User: What surface does this nanobody cover on the DNA-entry nuclease from Pseudomonadota?

Target: MLSNPAPEPPPVEIEISRSRFPESATHIEEAQQAGKPSVLTIDRANAPANRRAALRGTPTQPGLDRDEYPGAMFNEGGKGASVKAINPSDNRGSGACMSSQCGGLPDGSKVHVKVTD

Starting nanobody: QVQLVESGGGLVQAGDSLRLSCAASGRTDDVLVLGWFRQAPGKERERVASIFVSGDSTDYADSVKGRFTISRDNAKRTLYLQMNTLKPEDTAVYYCAAFGEDGGEYWGQGTQVTVSS

The two are predicted to dock like this:
């Protein structure tokens, strides 16, 4: 029996805990419900340009971070991303959590972002 | 800005234990997540374990739960991976990684772990 080529792997599941990161998790759900994609493509090479494009025209607020969904490290981020001012510790922690779950995956890899608990 | 150096790899037999260390230097204040990743020949790099710097909460791949323990010593800027009950399928290059506030990813050069039957 001839072996078939291995199927493409399914998207890697990326989980963001609501109990750990409540503001980031709420923003992800709101953005996905509003039509932003839940399956994203890693694109670290464009992250700086995506961040600039996503945040154009949204001023900073004292004591808050401008959270992006999809995030700048993804091809689907950038212009048109959902932007919401949230707690900086929540934003930065969830971002590091997400990037660590993407760690080792090359650009072009697919991930599925979901909120848990 | 963050330098990571792994040590402690080697050749062991199935059932043995091994402890990996990762020394971190440079600008470590922005690091929010530390982790161990591994890459076996012909396979994609995969996350093994991660630890949040704040609160020391941990996360593990299913394949290593109950056998591996991630820990850190903040005073020494050192991340550890205690690997018990090693199996041949644990054979890989093991990498230490750090994930920062702005999505920065920092990687060590890796240490080889080989588990023979």
């Amino acid at each position: 029996m001839l072996s078939n080529p291995a199927p493409e792997p399914p998207p890697v599941e990326i989980e963001i805990s609501r109990s750990r990161f409540p503001e980031s998790a709420t923003h992800i759900e709101e953005a996905q419900q509003a039509g932003k994609p839940s399956v994203l493509t890693i694109d670290r090479a464009n992250a700086p340009a995506n961040r600039r494009a996503a945040l154009r025209g949204t001023p900073t607020q004292p004591g808050l971070d401008r959270d992006e969904y999809p995030g700048a490290m993804f091809n689907e981020g950038g212009k048109g991303a959902s932007v919401k001012a949230i707690n900086p510790s929540d934003n930065r922690g969830s971002g590091a959590c997400m990037s660590s779950q993407c760690g080792g995956l090359p650009d072009g890899s697919k991930v599925h972002v979901k909120v848990t608990d | 800005q963050v330098q990571l150096v792994e040590s402690g790899g080697g050749l062991v037999q199935a059932g043995d234990s091994l402890r990996l260390s990762c020394a971190a230097s440079g600008r470590t204040d922005d690091v929010l997540v530390l982790g161990w990743f591994r890459q076996a020949p012909g396979k994609e790099r995969e996350r093994v374990a991660s630890i949040f710097v704040s609160g020391d909460s941990t996360d593990y791949a299913d394949s290593v739960k109950g056998r591996f323990t991630i820990s850190r010593d903040n005073a020494k800027r050192t991340l550890y991976l205690q690997m018990n009950t090693l199996k041949p399928e644990d054979t890989a290059v093991y990498y230490c990684a750090a994930f920062g506030e702005d999505g920065g990813e920092y990687w060590g050069q890796g240490t080889q772990v080989t588990v023979s039957s």

Reply: It covers the target helix around R92 to S100, the following loop at G103 and G104, and flanking R20, F21 and R44. Numbering is sequential along each chain, not an antibody scheme. All structures and binding outcomes here are computed, not measured.

User: The start is our first template. Binder F52 touches target R20, F21 and C97, and F99 touches target S99, S100 and G103. Does F52L/F99Y weaken binding?

Reply: No, it strengthens predicted binding and becomes the template. L52 loses target C97, which binder V33 picks up, and Y99 trades target G103 for A96. Repacking may explain the gain, but neither change is isolated.

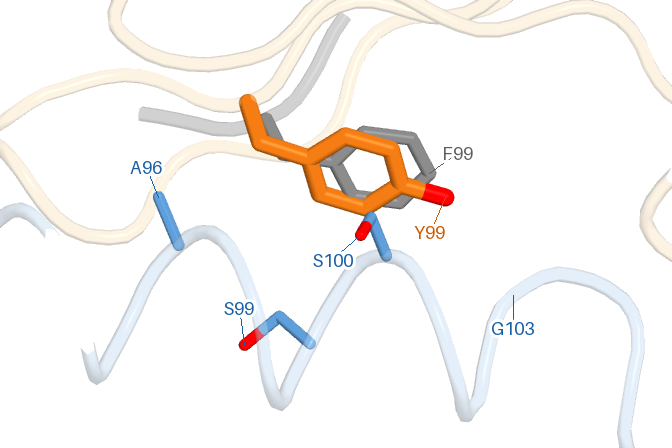
F99Y, old side chain gray and new orange, with target A96, S99, S100 and G103 in blue. Throughout, dashed lines are the polar contacts of just the one model drawn; only those that persist from model to model count as bonds in the text.

User: Binder L32 touches target R92 and A96. Is L32F/L52S/Y99F stronger or weaker than the template?

Reply: Much weaker, as modeled. The pose shifts, F32 keeps only target R92, and S52 loses steady contact. A ring may fit poorly at 32.

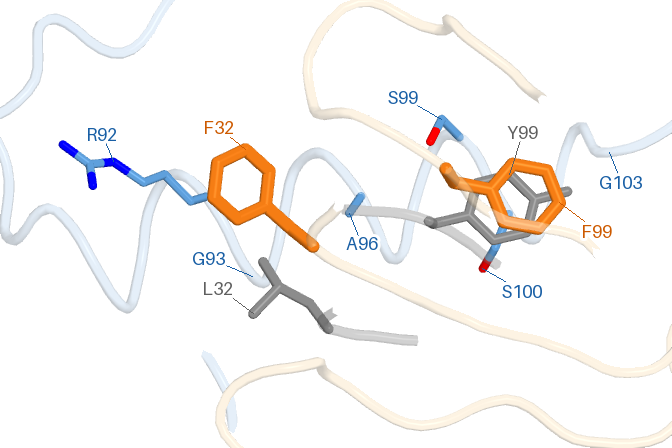
Y99F/L32F with target R92, A96 and S100.

User: Binder D30 has no steady partner, and S57 hydrogen-bonds to target R20. Verdict on D30K/S57K/Y99F?

Reply: Predicted to be strongly detrimental. K57 puts positive charge beside target R20, and F99 touches only target S100 and G103. Repulsion may contribute, though its share is unclear.

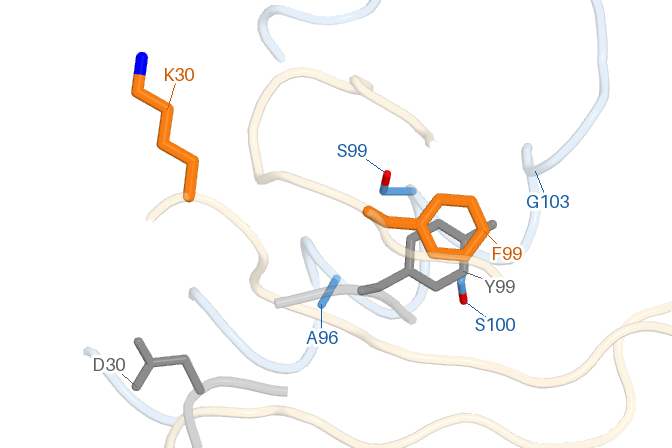
Y99F/D30K with target A96, S99 and S100.

User: Binder L52 meets target R20 and F21, and Y99 lies along the helix. Is L52Q/S57W/Y99S likely to gain or lose affinity?

Reply: It is expected to lose affinity. In a shifted pose, W57 spreads across target R20, F21 and the helix, while binder S99 hydrogen-bonds to target S99. These contacts may not compensate for the missing ring at 99.

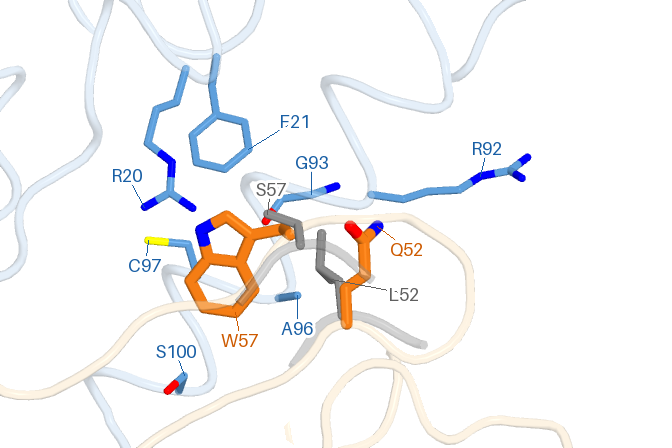
S57W/L52Q with target R20, F21 and A96, the old binder overlaid on the new pose.

User: Binder G103 has no steady partner. Should L52M/Y99F/G103D go into affinity maturation?

Reply: Yes, it boosts predicted binding and becomes the template. M52 reaches target C97 as well as R20 and F21, F99 regains target G103, and D103 grazes target A47, A72 and M73. Flexible methionine may fill this patch better, though the credit cannot be separated.

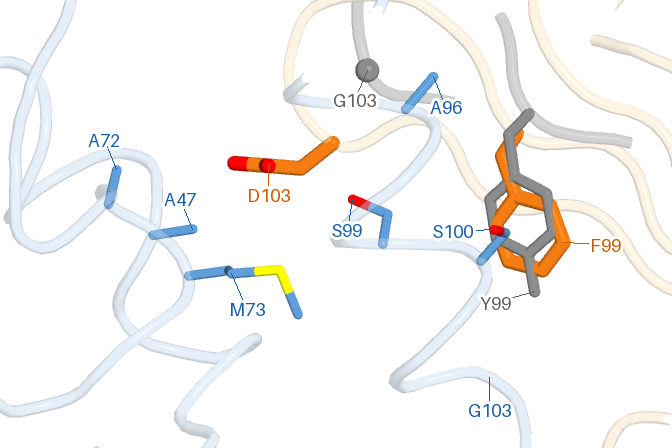
Y99F/G103D with target A47, M73, S99 and S100.

User: Binder V33 rests on target A96, C97 and S100, while S54 lacks a steady partner. Would you expect V33F/S54G/D103G to help engagement?

Reply: No, it is expected to hinder it greatly. F33 keeps the same partners, and binder 103 loses its faint contacts. The ring may crowd the helix, but contacts alone don't explain the drop.

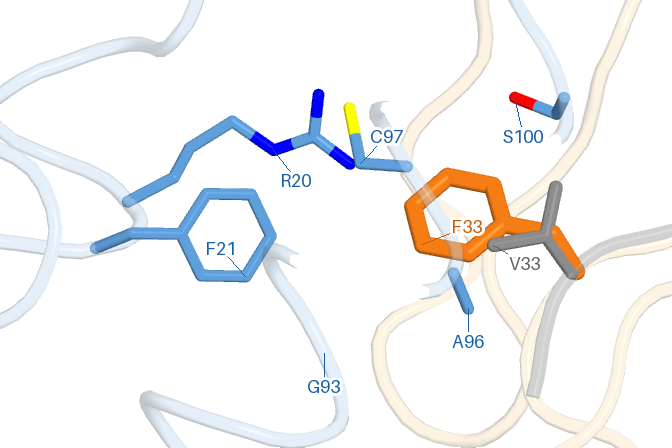
V33F with target A96, C97 and S100.

User: Binder E105 forms a salt bridge with target R44. Does L32Q/M52I/E105Q weaken binding?

Reply: Yes, in the prediction. Q32 and I52 keep their predecessors' partners, but uncharged Q105 only brushes target R44. The lost charge pair is a plausible cause.

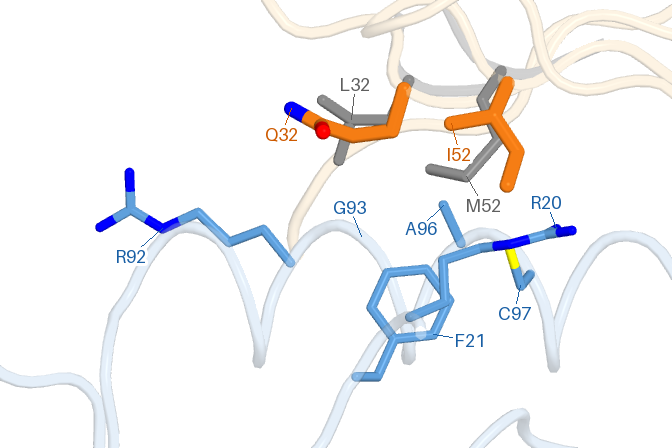
M52I/L32Q with target R20, F21, R92 and A96.

User: Binder L32 and V33 both lean on target A96. Is L32M/V33L/E105D stronger or weaker?

Reply: Predicted to be far weaker. The helix contacts persist, but D105 hardly reaches target R44, and M52 loses target F21. Aspartate keeps the charge but may be too short.

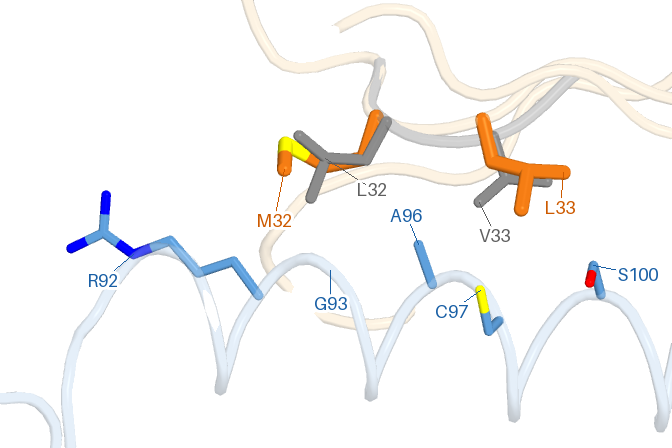
V33L/L32M with target R92, A96 and C97.

User: Binder M52 touches target R20, F21 and C97, and E101 pairs with target R92. Verdict on M52S/S54D/E101P?

Reply: Neutral, as computed, so the template stays. S52 hydrogen-bonds to target R20 and D54 grazes it, while P101 touches target R92 without a salt bridge. The polar gains may offset the losses.

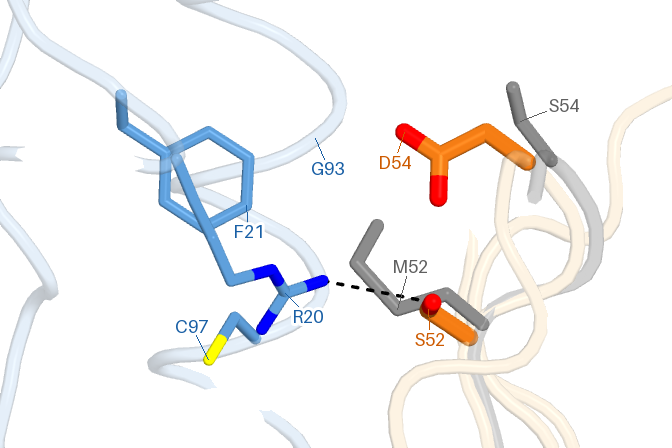
M52S/S54D with target R20, F21 and C97.

User: Binder F99 covers target S99, S100 and G103. Would F99I/E101W/D103V gain or lose affinity?

Reply: A large loss is predicted. No reliable pose emerges, so new contacts are unknown. Removing the ring and two acids may strip both packing and charge attraction from CDR3.

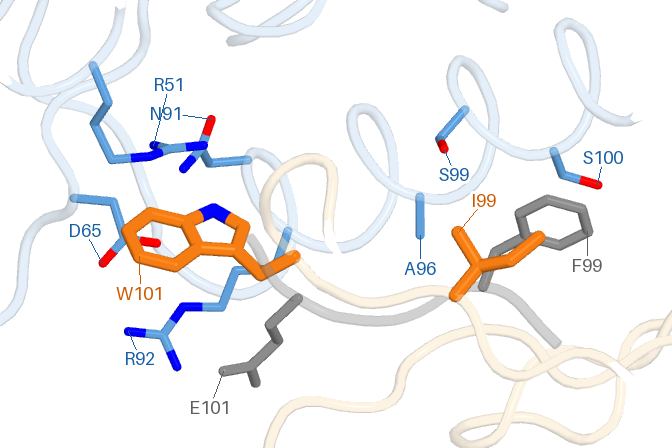
F99I/E101W with target R92, S99 and S100.

User: Binder D102 grazes target R51. Should F99V/D102W/D103E go into maturation?

Reply: No, it badly undermines predicted binding, and the binder's placement is uncertain. Valine may be too small to replace the ring.

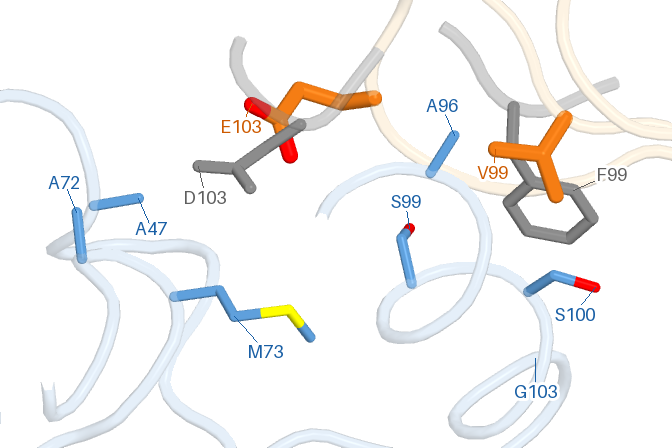
F99V/D103E with target M73, S99 and S100.

User: Binder G100 lightly touches target A96. Would F99V/G100N/D102E help engagement?

Reply: No, engagement is expected to suffer severely, again without a dependable pose. Besides the ring's loss, replacing glycine may restrict the loop's shape.

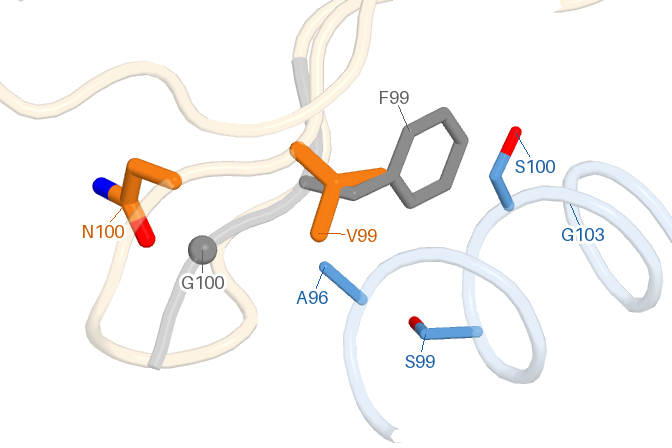
F99V/G100N with target A96, S99 and S100.

User: Binder D103 skims target A47, A72 and M73. Does F99P/D102L/D103S weaken binding?

Reply: Yes, predicted binding falls sharply, with no trustworthy contacts to read. Proline removes the aromatic surface and may distort the base of CDR3.

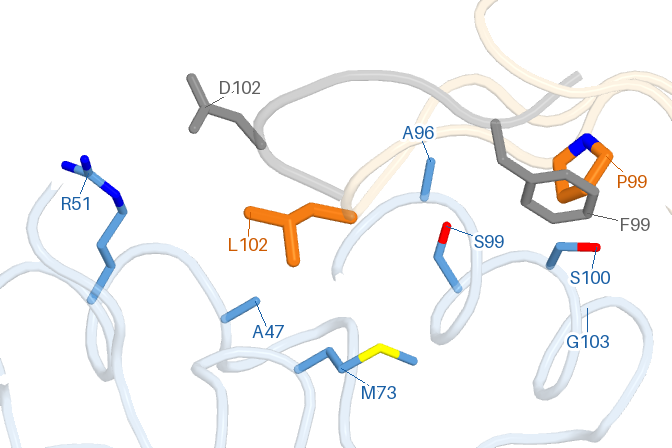
F99P/D102L with target R51, S99 and S100.

User: Binder L32 touches target R92 and A96, and S57 has no steady partner in this template. Is L32I/S57K stronger or weaker?

Reply: Neither; modeled binding is about equal, and the template stays. I32 keeps both contacts, and K57 lies against target R20 despite their like charges. That suggests S57K alone doesn't explain the third step's drop.

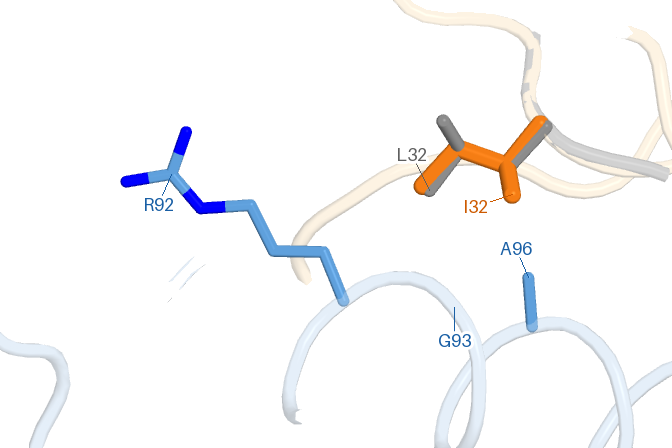
L32I with target R92, G93 and A96.

User: Binder F99 and E101 contact the helix, and G100 brushes it. Verdict on F99T/G100Y/E101P?

Reply: Strongly detrimental in the prediction, with no settled pose. E101P is tolerated in an earlier step, so suspicion falls on losing the ring or the glycine.

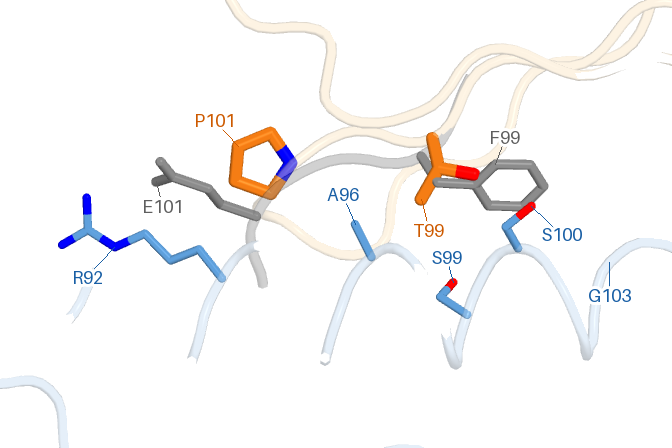
F99T/E101P with target R92, S99 and S100.

User: Binder E105 pairs with target R44, while S54 and D103 touch little. Would S54R/D103E/E105D gain or lose affinity?

Reply: It is expected to lose a great deal. The pose shifts, with D105 bridging to target R20 and E103 grazing it. The original bridge may help orient the binder.

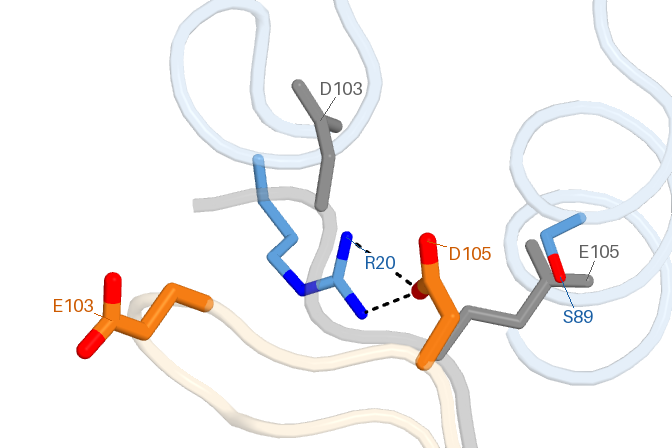
E105D/D103E with target R20 and S89, the old binder overlaid on the new pose.

User: Binder L32 rests on target R92 and A96, and S54 and D56 lack steady partners. Would L32I/S54D/D56S help engagement?

Reply: Yes, it is predicted to help, and becomes the template. I32 keeps both contacts, and D54 and S56 make no steady ones. Elsewhere, E105 adds packing against target R44, and M52 loses target F21. These contacts don't clearly explain the gain.

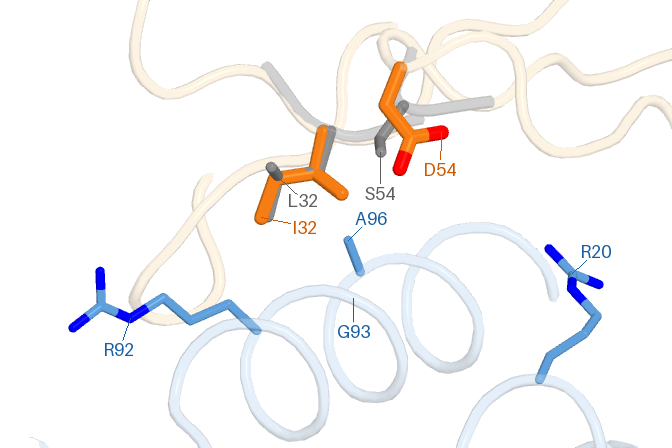
L32I/S54D with target R20, R92 and A96.

User: Which design is best overall?

Reply: That template, predicted to bind far better than the start. It carries L32I/F52M/S54D/D56S/G103D.

Final sequence: QVQLVESGGGLVQAGDSLRLSCAASGRTDDVIVLGWFRQAPGKERERVASIMVDGSSTDYADSVKGRFTISRDNAKRTLYLQMNTLKPEDTAVYYCAAFGEDDGEYWGQGTQVTVSS

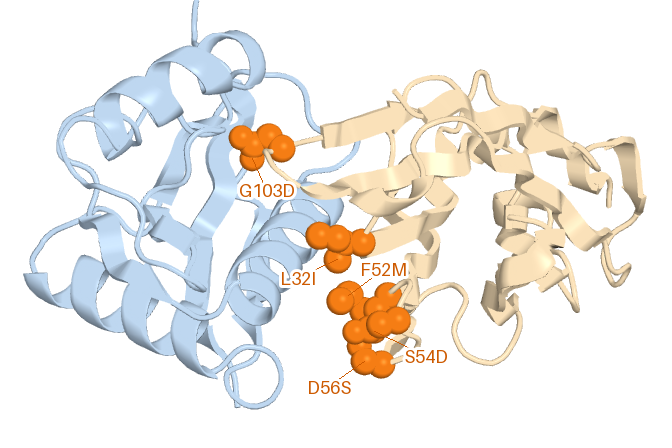
The final complex, target pale blue and binder pale orange, with side chains that differ from the start as orange spheres.

User: What does this target want from a binder?

Reply: The predictions favor hydrophobic packing on its helix, bordered by acids facing its arginines, though no change is tested alone. On the binder, that means phenylalanine or tyrosine at 99, compact valine at 33, and leucine or isoleucine at 32. Methionine at 52 suits target C97, though that position is more forgiving. Framework F37, R45 and W107 cover target G103 and G104.

Around the rim, binder E105 pairs with target R44, E101 with target R92, and D103 with target R51, while S57 hydrogen-bonds to target R20. The bridge from 101 looks replaceable. The predictions disfavor designs that lose the aromatic ring at 99, enlarge 33, replace glycine at 100, or shorten or neutralize the glutamate at 105.